# Antibody variants against a Rhodospirillales anti-anti-sigma factor

Target, the anti-anti-sigma regulatory factor from Rhodospirillales: MKALLSHAESVLTVSLDGCLDHTAGSSCQQLIDEIAPIRVSRVVLDLSRVPRIDSVGLGMLHLVRDTVTGIGARMTLRGAPPTVLRLLELTGSDQVFDLE

Starting Fv, numbered sequentially along each chain: VH: QVQLVQSGAEVKKPGASVKVSCKAFGYTNLFYNIHWVRQAPGQGLEWVGWINFFYGITRYAQKFQGRVTMTRDTSISTAYMELSRLRSDDTAVYYCARMPLRGDYYLDSWGQGTMVTVSS VL: DIQMTQSPSSVSASVGDRVTIACQASQYNGDPVNWYQQRPGKAPQLLIYKTSSLASGVPSRFSGSGSGTDFTLTINSLQPEDFATYYCQQLTRYSMTFGGGTKLEIK

Here is the predicted structure of the unmutated complex.
């Protein structure tokens, strides 16, 4: 899993590319470390290039949101593909995360 | 070999509540949903709702919203469905069924069913 | 909510016959259909998933097909043990809907 960060004004857009599963652990930690010093009011996680997510990947989304909350920003999830969106719905994660 | 074993038959009066249990055997992965599906005598299958076993988050069919509560205890691999304010038309066999969360979504294992009879 | 309409509601057929059961969703949503077999007095069992994939242990005389809103279950060369009720099912977003069922009786 790779992350591309794009910062414009008060919004940080994080474009993820690759599976969000147990193989993404180090990439997730690197992303958390990159977000922590940034000052924005909103972080958008773009999931459009994330073909699959599992229980470990859901845990990583929670960790990222905790980091975003810690810098005083709000996080939204954008563009989840149908397979990922279905898993978010079937786990109740659509009740936990802001989706757009 | 995965098995779902349900609690025994119940006879209830209108206005009472019933709580049915569903214990999973042969599972080591907790990442699945337990669906509850009922079948009135001589009728088809009717979806009641699901609980995500790992997170404990639920979704109920609109018909049952406000009368059903689904819970689980991960330490004993058991899911529960409680239906309140019972009416005679709640008489049915109540099944639990497992849906793995592995990309294709279907009910791969079913409990034996629990007959709930509501009579005055 | 999606409604699943099955037809016929019942069918009588002889051993060796080919039987086709239809299932129609009220709206197109791109989701596949699953099929379950329920023998008298027993819990349902998964028969076909993802519209056309056979569940483990299911004989090859069973097949599923369809797309859009129209789906079929076919039993080639009907056997005595196929006496059962068959249900189609679709999972749409987070809700599950079953068809009304088709009771298959062996002459």

All structures and effects on binding come from computer modelling rather than measurement.

## 1. Heavy Leu101→Ile + light Arg93→Glu

In the starting design, the first parent, heavy Leu101 in CDR-H3 rests against target Leu87 and Leu90, while light Arg93 in CDR-L3 forms a salt bridge with target Glu89. Predicted affinity decreases sharply, and the parent stays.

The variant cannot be placed reliably on the target. Glutamate may repel target Glu89, and β-branched isoleucine may fit the leucines poorly, but the effects cannot be separated.

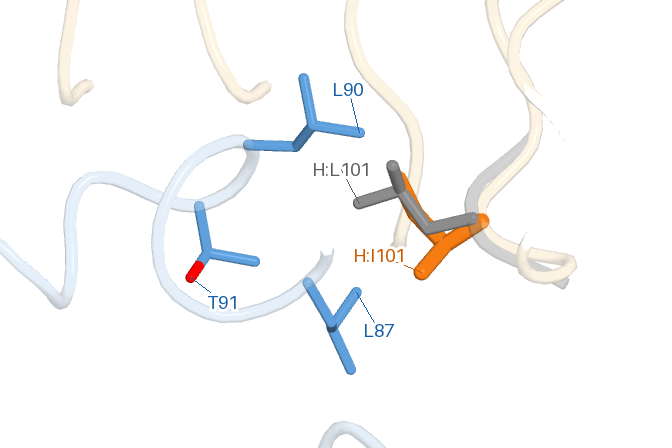
Heavy Leu101→Ile laid onto the parent's pose, with the old side chain gray, the new one orange and target Leu87, Leu90 and Thr91 blue. In every panel, a dashed line is a polar contact in that particular model; only those that persist from model to model count as bonds in the text.

## 2. Heavy Phe54→Met

Heavy Phe54 in CDR-H2 has no persistent contact with the target. With methionine, predicted affinity increases, and this variant becomes the parent.

Met54 lies against target Ser55, perhaps because a flexible chain settles where a rigid ring cannot. Nearby, the heavy Thr58 backbone gains a hydrogen bond to target Gln95, and heavy Trp50 replaces heavy Tyr55 against target Thr91, so some benefit may come from the loop resettling.

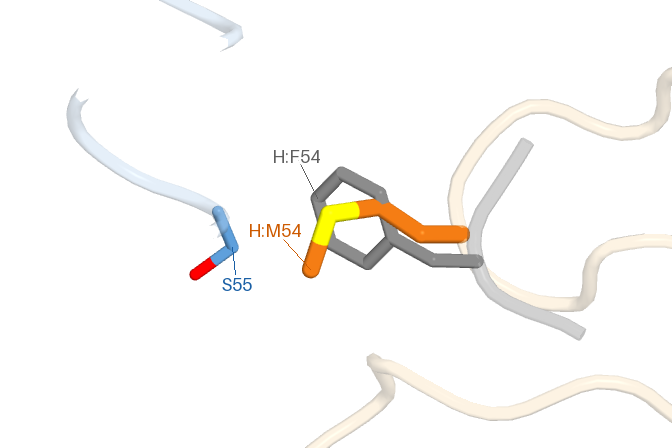
Heavy Phe54→Met beside target Ser55.

## 3. Heavy Ile57→Thr

Heavy Ile57 in CDR-H2 sits against Gly92 in a target loop. The edit increases predicted affinity and is carried forward.

Thr57 keeps that contact and adds a hydrogen bond to the backbone of target Thr91, although heavy Trp50 loses touch with that residue. A small, branched side chain with a hydroxyl probably suits exposed backbone better than pure hydrocarbon does.

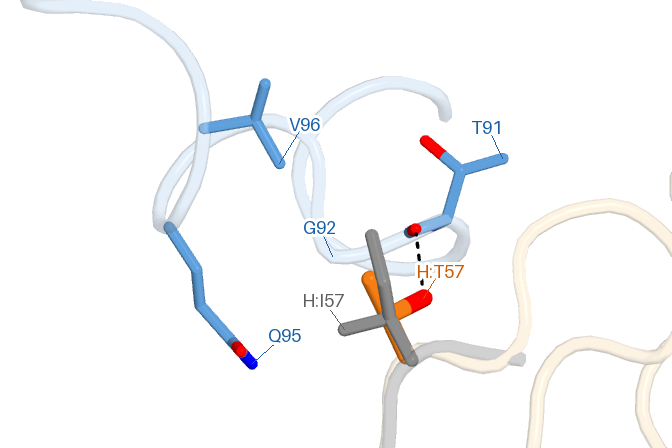
Heavy Ile57→Thr with target Thr91, Gly92, Gln95 and Val96.

## 4. Heavy Thr57→Phe + light Gly30→Asp

Heavy Thr57 bonds to the target Thr91 backbone and touches Gly92; light Gly30 in CDR-L1 has no stable target partner. Predicted affinity decreases, so neither edit is kept.

Phe57 reaches target Gly92 and Val96, and heavy Trp50 regains target Thr91, but the hydrogen bond is gone. That loss plausibly outweighs the added packing, though light Asp30, also without a partner, could act indirectly.

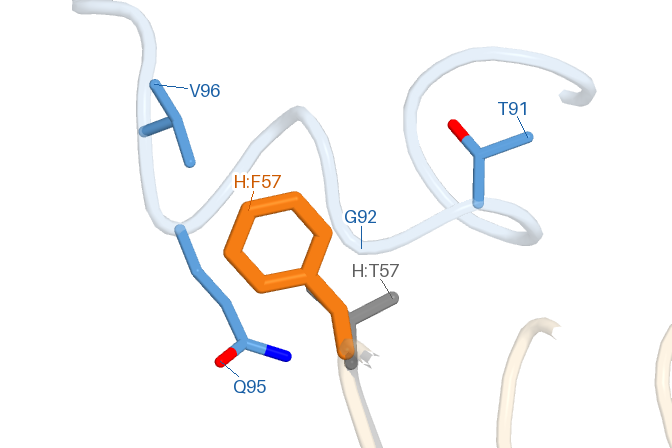
Heavy Thr57→Phe with target Thr91, Gly92, Gln95 and Val96.

## 5. Heavy Trp50→Ile + heavy Arg59→Gln

In CDR-H2, heavy Trp50 covers target Leu90, while heavy Arg59 forms a salt bridge with target Asp94 and leans on Gln95. A large decrease in predicted affinity follows, and the parent stands.

No dependable binding geometry emerges. Isoleucine lacks the broad indole surface and glutamine lacks the charge, so either or both could be responsible.

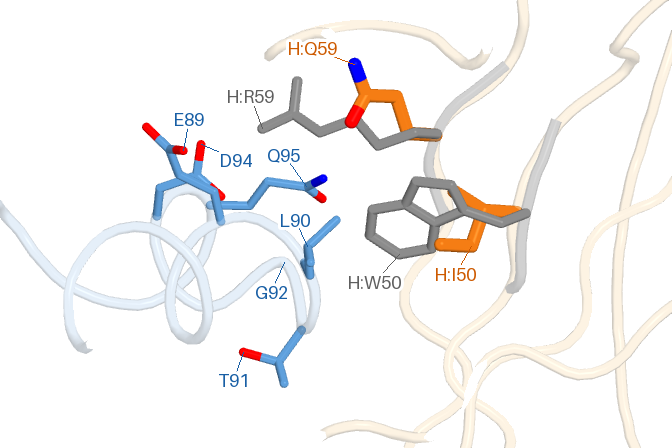
Heavy Trp50→Ile + heavy Arg59→Gln laid onto the parent's pose, near target Leu90, Asp94 and Gln95.

## 6. Light Arg93→Lys

In this parent, light Arg93 lies along target Glu89, pairs with its charge, and makes a backbone hydrogen bond to target Arg86. Predicted affinity is essentially unchanged, and arginine stays.

Lys93 still touches Glu89, without the salt bridge or hydrogen bond. Those polar interactions apparently contribute little on balance.

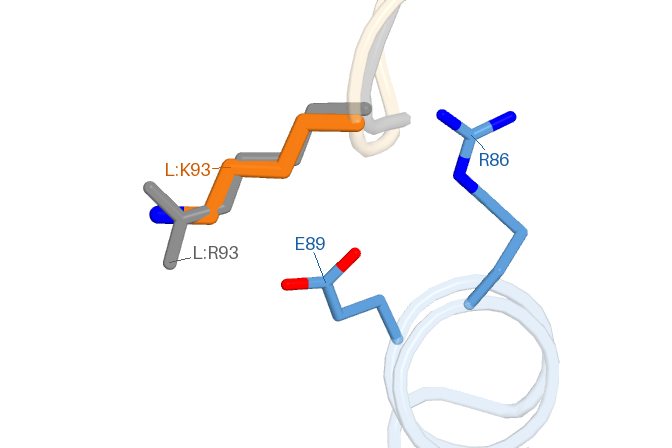
Light Arg93→Lys with target Arg86 and Glu89.

## 7. Light Tyr94→Arg

Light Tyr94 in CDR-L3 only grazes target Glu89, Leu90 and Asp94. The edit leaves predicted affinity about level and is set aside.

Arg94 forms no lasting contact despite the acidic residues nearby. An opposite charge in the neighborhood does not guarantee a salt bridge.

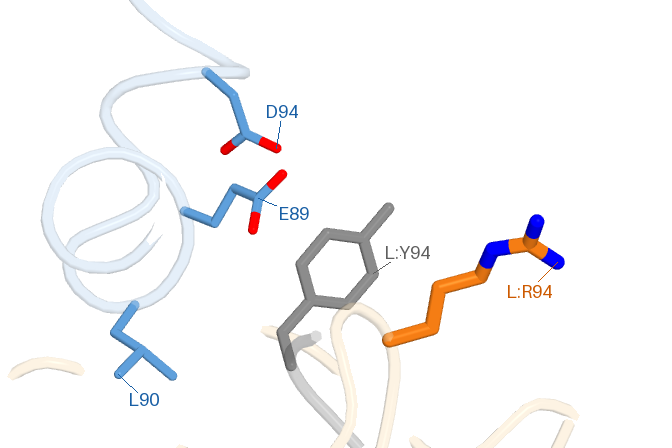
Light Tyr94→Arg with target Glu89, Leu90 and Asp94.

## 8. Heavy Tyr55→Phe

Heavy Tyr55 in CDR-H2 meets target Leu58 and, in the current parent, Thr91. Predicted affinity holds steady, and the parent is retained.

Phe55 makes the same contacts, suggesting that the ring does the work and the hydroxyl is dispensable.

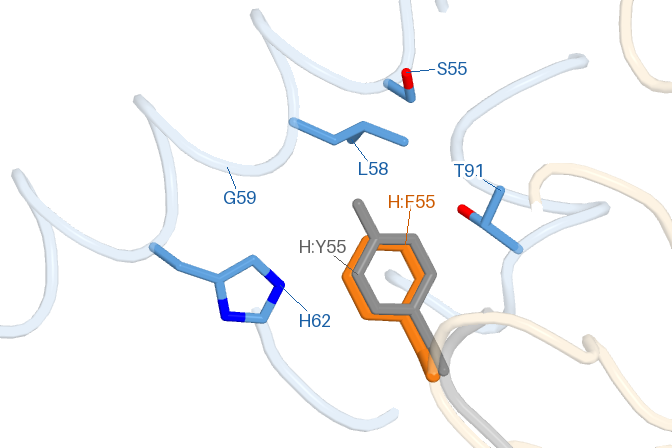
Heavy Tyr55→Phe near target Leu58, His62 and Thr91.

## 9. Heavy Tyr105→Arg

Heavy Tyr105 in CDR-H3 lies across target Arg86 and Leu90. Predicted affinity decreases with arginine, so tyrosine remains.

Arg105 retains Leu90 but loses Arg86. An aromatic ring can lie favorably against the target's arginine, whereas another positive charge is likely to be repelled.

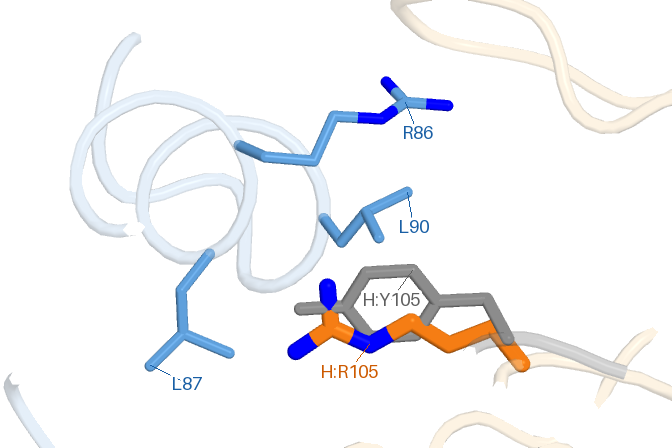
Heavy Tyr105→Arg with target Arg86, Leu87 and Leu90.

## 10. Heavy Asn33→Glu

Heavy Asn33 in CDR-H1 hydrogen-bonds to the backbone of target Leu90. This edit alone decreases predicted affinity greatly and is dropped.

The variant's placement is too uncertain to read contacts from. Glutamate is longer, is charged and lacks the amide's hydrogen-bond donor, so it probably breaks the bond and puts an unpaired charge in a tight space.

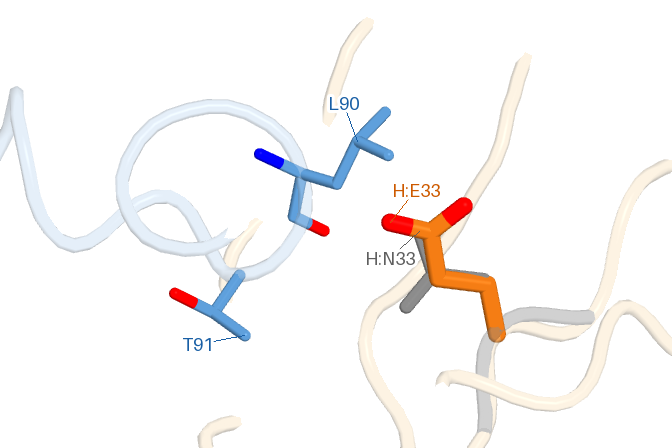
Heavy Asn33→Glu laid onto the parent's pose, with target Leu90 and Thr91.

## 11. Heavy Met54→Leu + light Tyr94→Lys

Heavy Met54 rests on target Ser55, and light Tyr94 skims target Glu89, Leu90 and Asp94. There is no clear change in predicted affinity, and the parent stays.

Leu54 only brushes Ser55, and Lys94 finds no consistent partner. The weakened contacts seem to matter little, unless the edits offset each other.

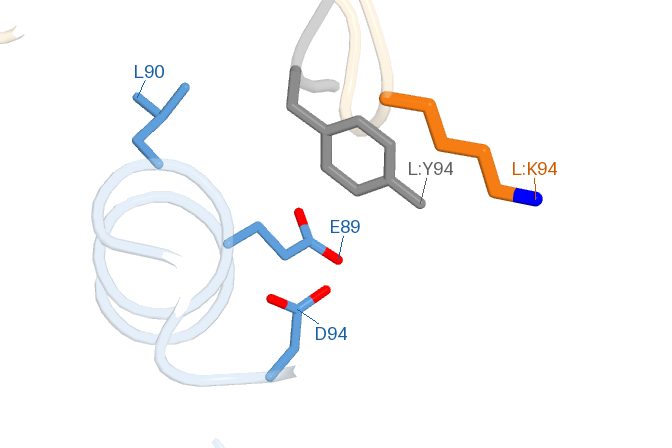
Light Tyr94→Lys with target Glu89, Leu90 and Asp94.

## 12. Heavy Pro100→Asp + light Tyr94→Trp

Heavy Pro100 in CDR-H3 makes no sustained target contact, while light Tyr94 is at the fringe of target Glu89, Leu90 and Asp94. Predicted affinity increases, and both edits enter the parent.

Trp94 settles against target Glu89, and heavy Trp50 again reaches target Thr91. The larger ring may fill space that tyrosine leaves open. Asp100 has no stable contact either, but replacing proline could reshape CDR-H3, so neither edit can take sole credit.

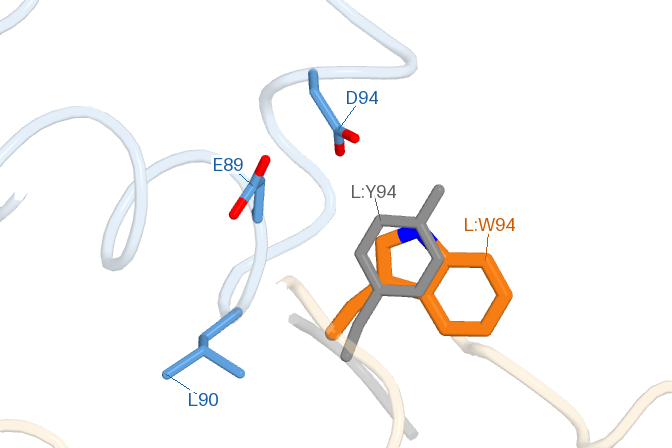
Light Tyr94→Trp with target Glu89, Leu90 and Asp94.

## 13. Heavy Tyr105→Ile

The ring of heavy Tyr105 still spans target Arg86 and Leu90. Isoleucine decreases predicted affinity and is not adopted.

Like arginine in variant 9, Ile105 keeps only the Leu90 contact. Since a neutral replacement also loses Arg86, the missing ring is a likelier shared explanation than charge repulsion.

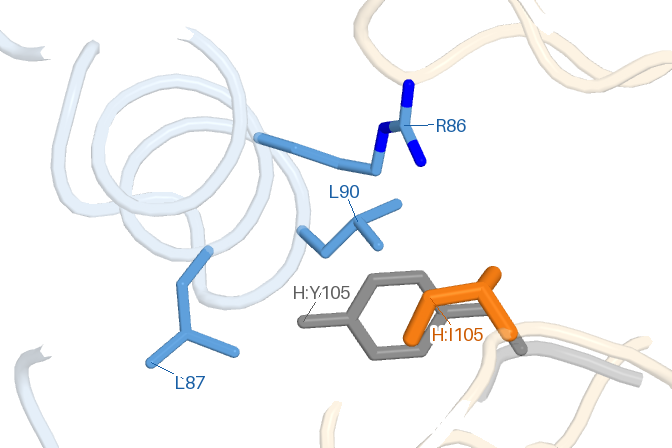
Heavy Tyr105→Ile with target Arg86, Leu87 and Leu90.

## 14. Light Arg93→Lys

Now next to light Trp94, Arg93 retains its salt bridge to target Glu89 and backbone bond to target Arg86. Again predicted affinity barely moves, and the parent is kept.

Lys93 preserves only the packing against Glu89. The tolerance seen in variant 6 thus appears to survive the change of neighbor.

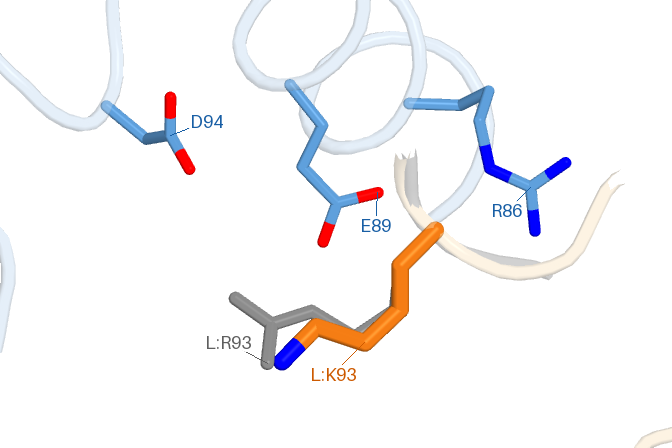
Light Arg93→Lys with target Arg86, Glu89 and Asp94.

## 15. Heavy Tyr55→Phe + heavy Arg59→Tyr

Heavy Tyr55 touches target Leu58 and Thr91; heavy Arg59 pairs with target Asp94 and lies against Gln95. Together the edits decrease predicted affinity, and both are discarded.

Phe55 keeps its contacts, but Tyr59 disengages. Light Trp94 gains packing and a hydrogen bond with target Asp94, apparently without compensating. Because Phe55 alone is neutral in an earlier parent, the loss of Arg59 and its salt bridge is the likely cause.

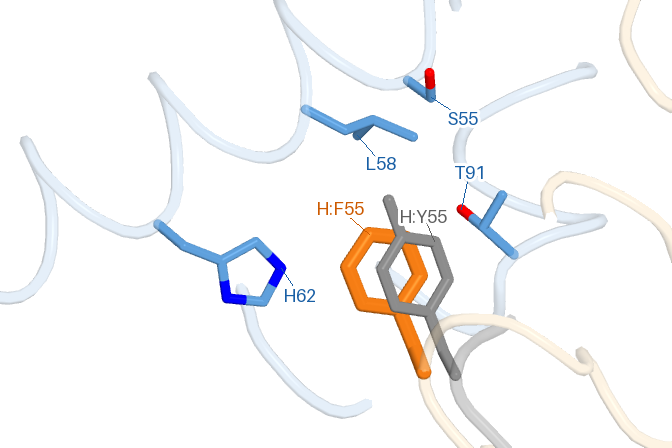
Heavy Tyr55→Phe with target Ser55, Leu58, His62 and Thr91.

## 16. Heavy Met54→Thr

Heavy Met54 contacts target Ser55. Predicted affinity is much the same with threonine, and methionine stays.

The shorter Thr54 no longer holds that contact. The gain in variant 2 may therefore owe more to removing phenylalanine than to touching Ser55.

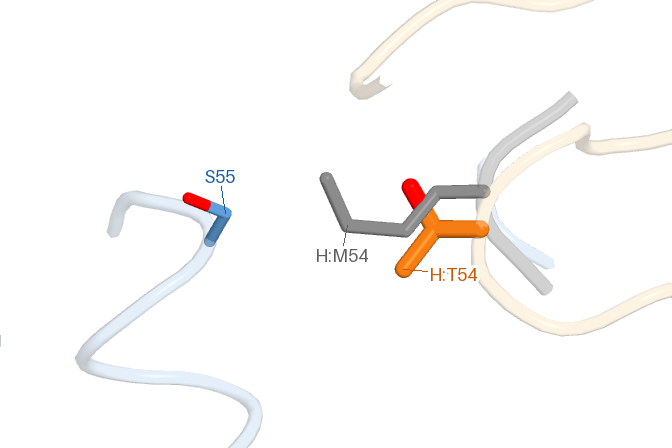
Heavy Met54→Thr beside target Ser55.

## 17. Heavy Met54→Leu

Heavy Met54, against target Ser55, now becomes leucine without an accompanying edit. No appreciable shift in predicted affinity results, leaving the parent in place.

Leu54 makes only glancing contact with Ser55, consistent with a position that accepts several non-aromatic side chains.

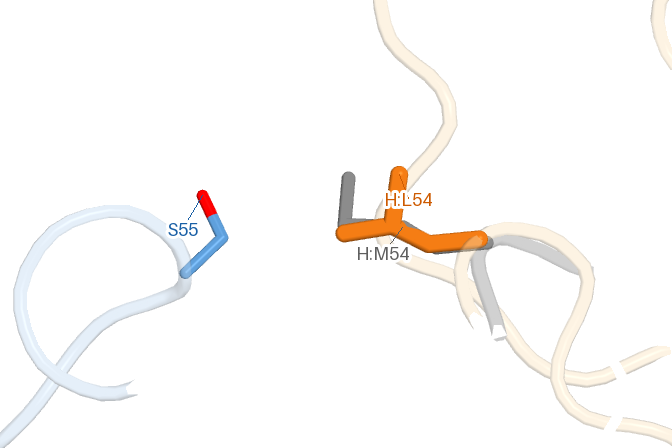
Heavy Met54→Leu beside target Ser55.

## 18. Light Arg93→His

Light Arg93 engages target Glu89 through packing and charge, and target Arg86 through a backbone hydrogen bond. Predicted affinity stays about even, and the edit is not carried forward.

His93 keeps the packing and backbone bond, and trades the salt bridge for a hydrogen bond to Glu89. A polar partner seems sufficient here.

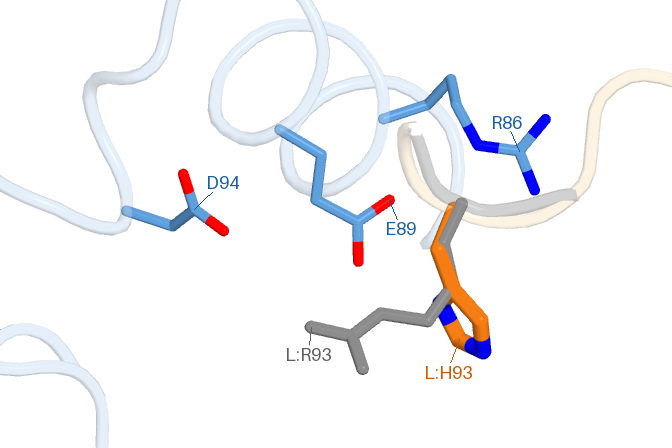
Light Arg93→His with target Arg86, Glu89 and Asp94.

## The final design and what the target favors

Variant 12 is the best overall, carrying heavy Phe54→Met + heavy Ile57→Thr + heavy Pro100→Asp + light Tyr94→Trp. Its predicted affinity is far above that of the start, and its interface is modelled with confidence.

Final sequence: VH: QVQLVQSGAEVKKPGASVKVSCKAFGYTNLFYNIHWVRQAPGQGLEWVGWINFMYGTTRYAQKFQGRVTMTRDTSISTAYMELSRLRSDDTAVYYCARMDLRGDYYLDSWGQGTMVTVSS VL: DIQMTQSPSSVSASVGDRVTIACQASQYNGDPVNWYQQRPGKAPQLLIYKTSSLASGVPSRFSGSGSGTDFTLTINSLQPEDFATYYCQQLTRWSMTFGGGTKLEIK

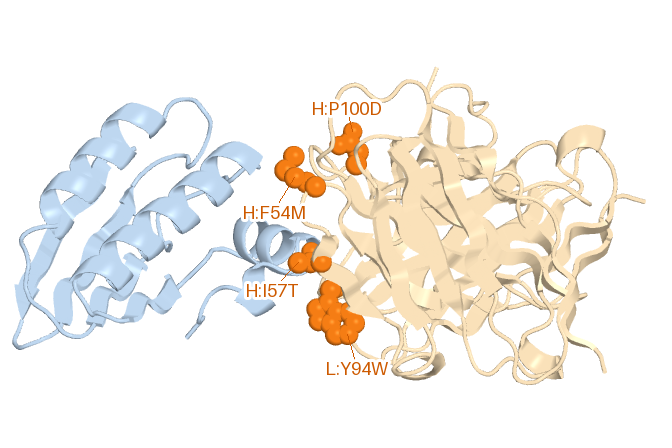
The whole final complex, target pale blue and binder pale orange, with side chains that differ from the start as orange spheres.

The predictions favor a hydrophobic cradle around the target's helical Leu90, formed by heavy Trp50, Met99, Leu101 and Tyr105 with light Leu91. Heavy Phe31 and Tyr55 extend this cover over target Leu58 and Thr91, and light Asp31 pairs with target Arg86. Heavy Phe31 and Met99 and light Asp31 and Leu91 are never edited, so their roles rest on modelled contacts alone.

Around this core, the favored side chains are small hydrogen-bonding ones facing the target backbone (heavy Asn33 and Thr57), a positive one for target Asp94 (heavy Arg59), and an aromatic ring against target Arg86 (heavy Tyr105). Light Trp94 and heavy Asp100 are supported only as a pair. There is latitude at heavy 54 for methionine, leucine or threonine, at heavy 55 for tyrosine or phenylalanine, and at light 93 for arginine, lysine or histidine.

The predictions argue against glutamate at heavy 33, phenylalanine at heavy 54 and losing the ring at heavy 105. On the less certain evidence of paired edits, they also disfavor replacing heavy Trp50, Arg59 or Leu101, a bulky ring at heavy 57, and an acid at light 93 facing target Glu89.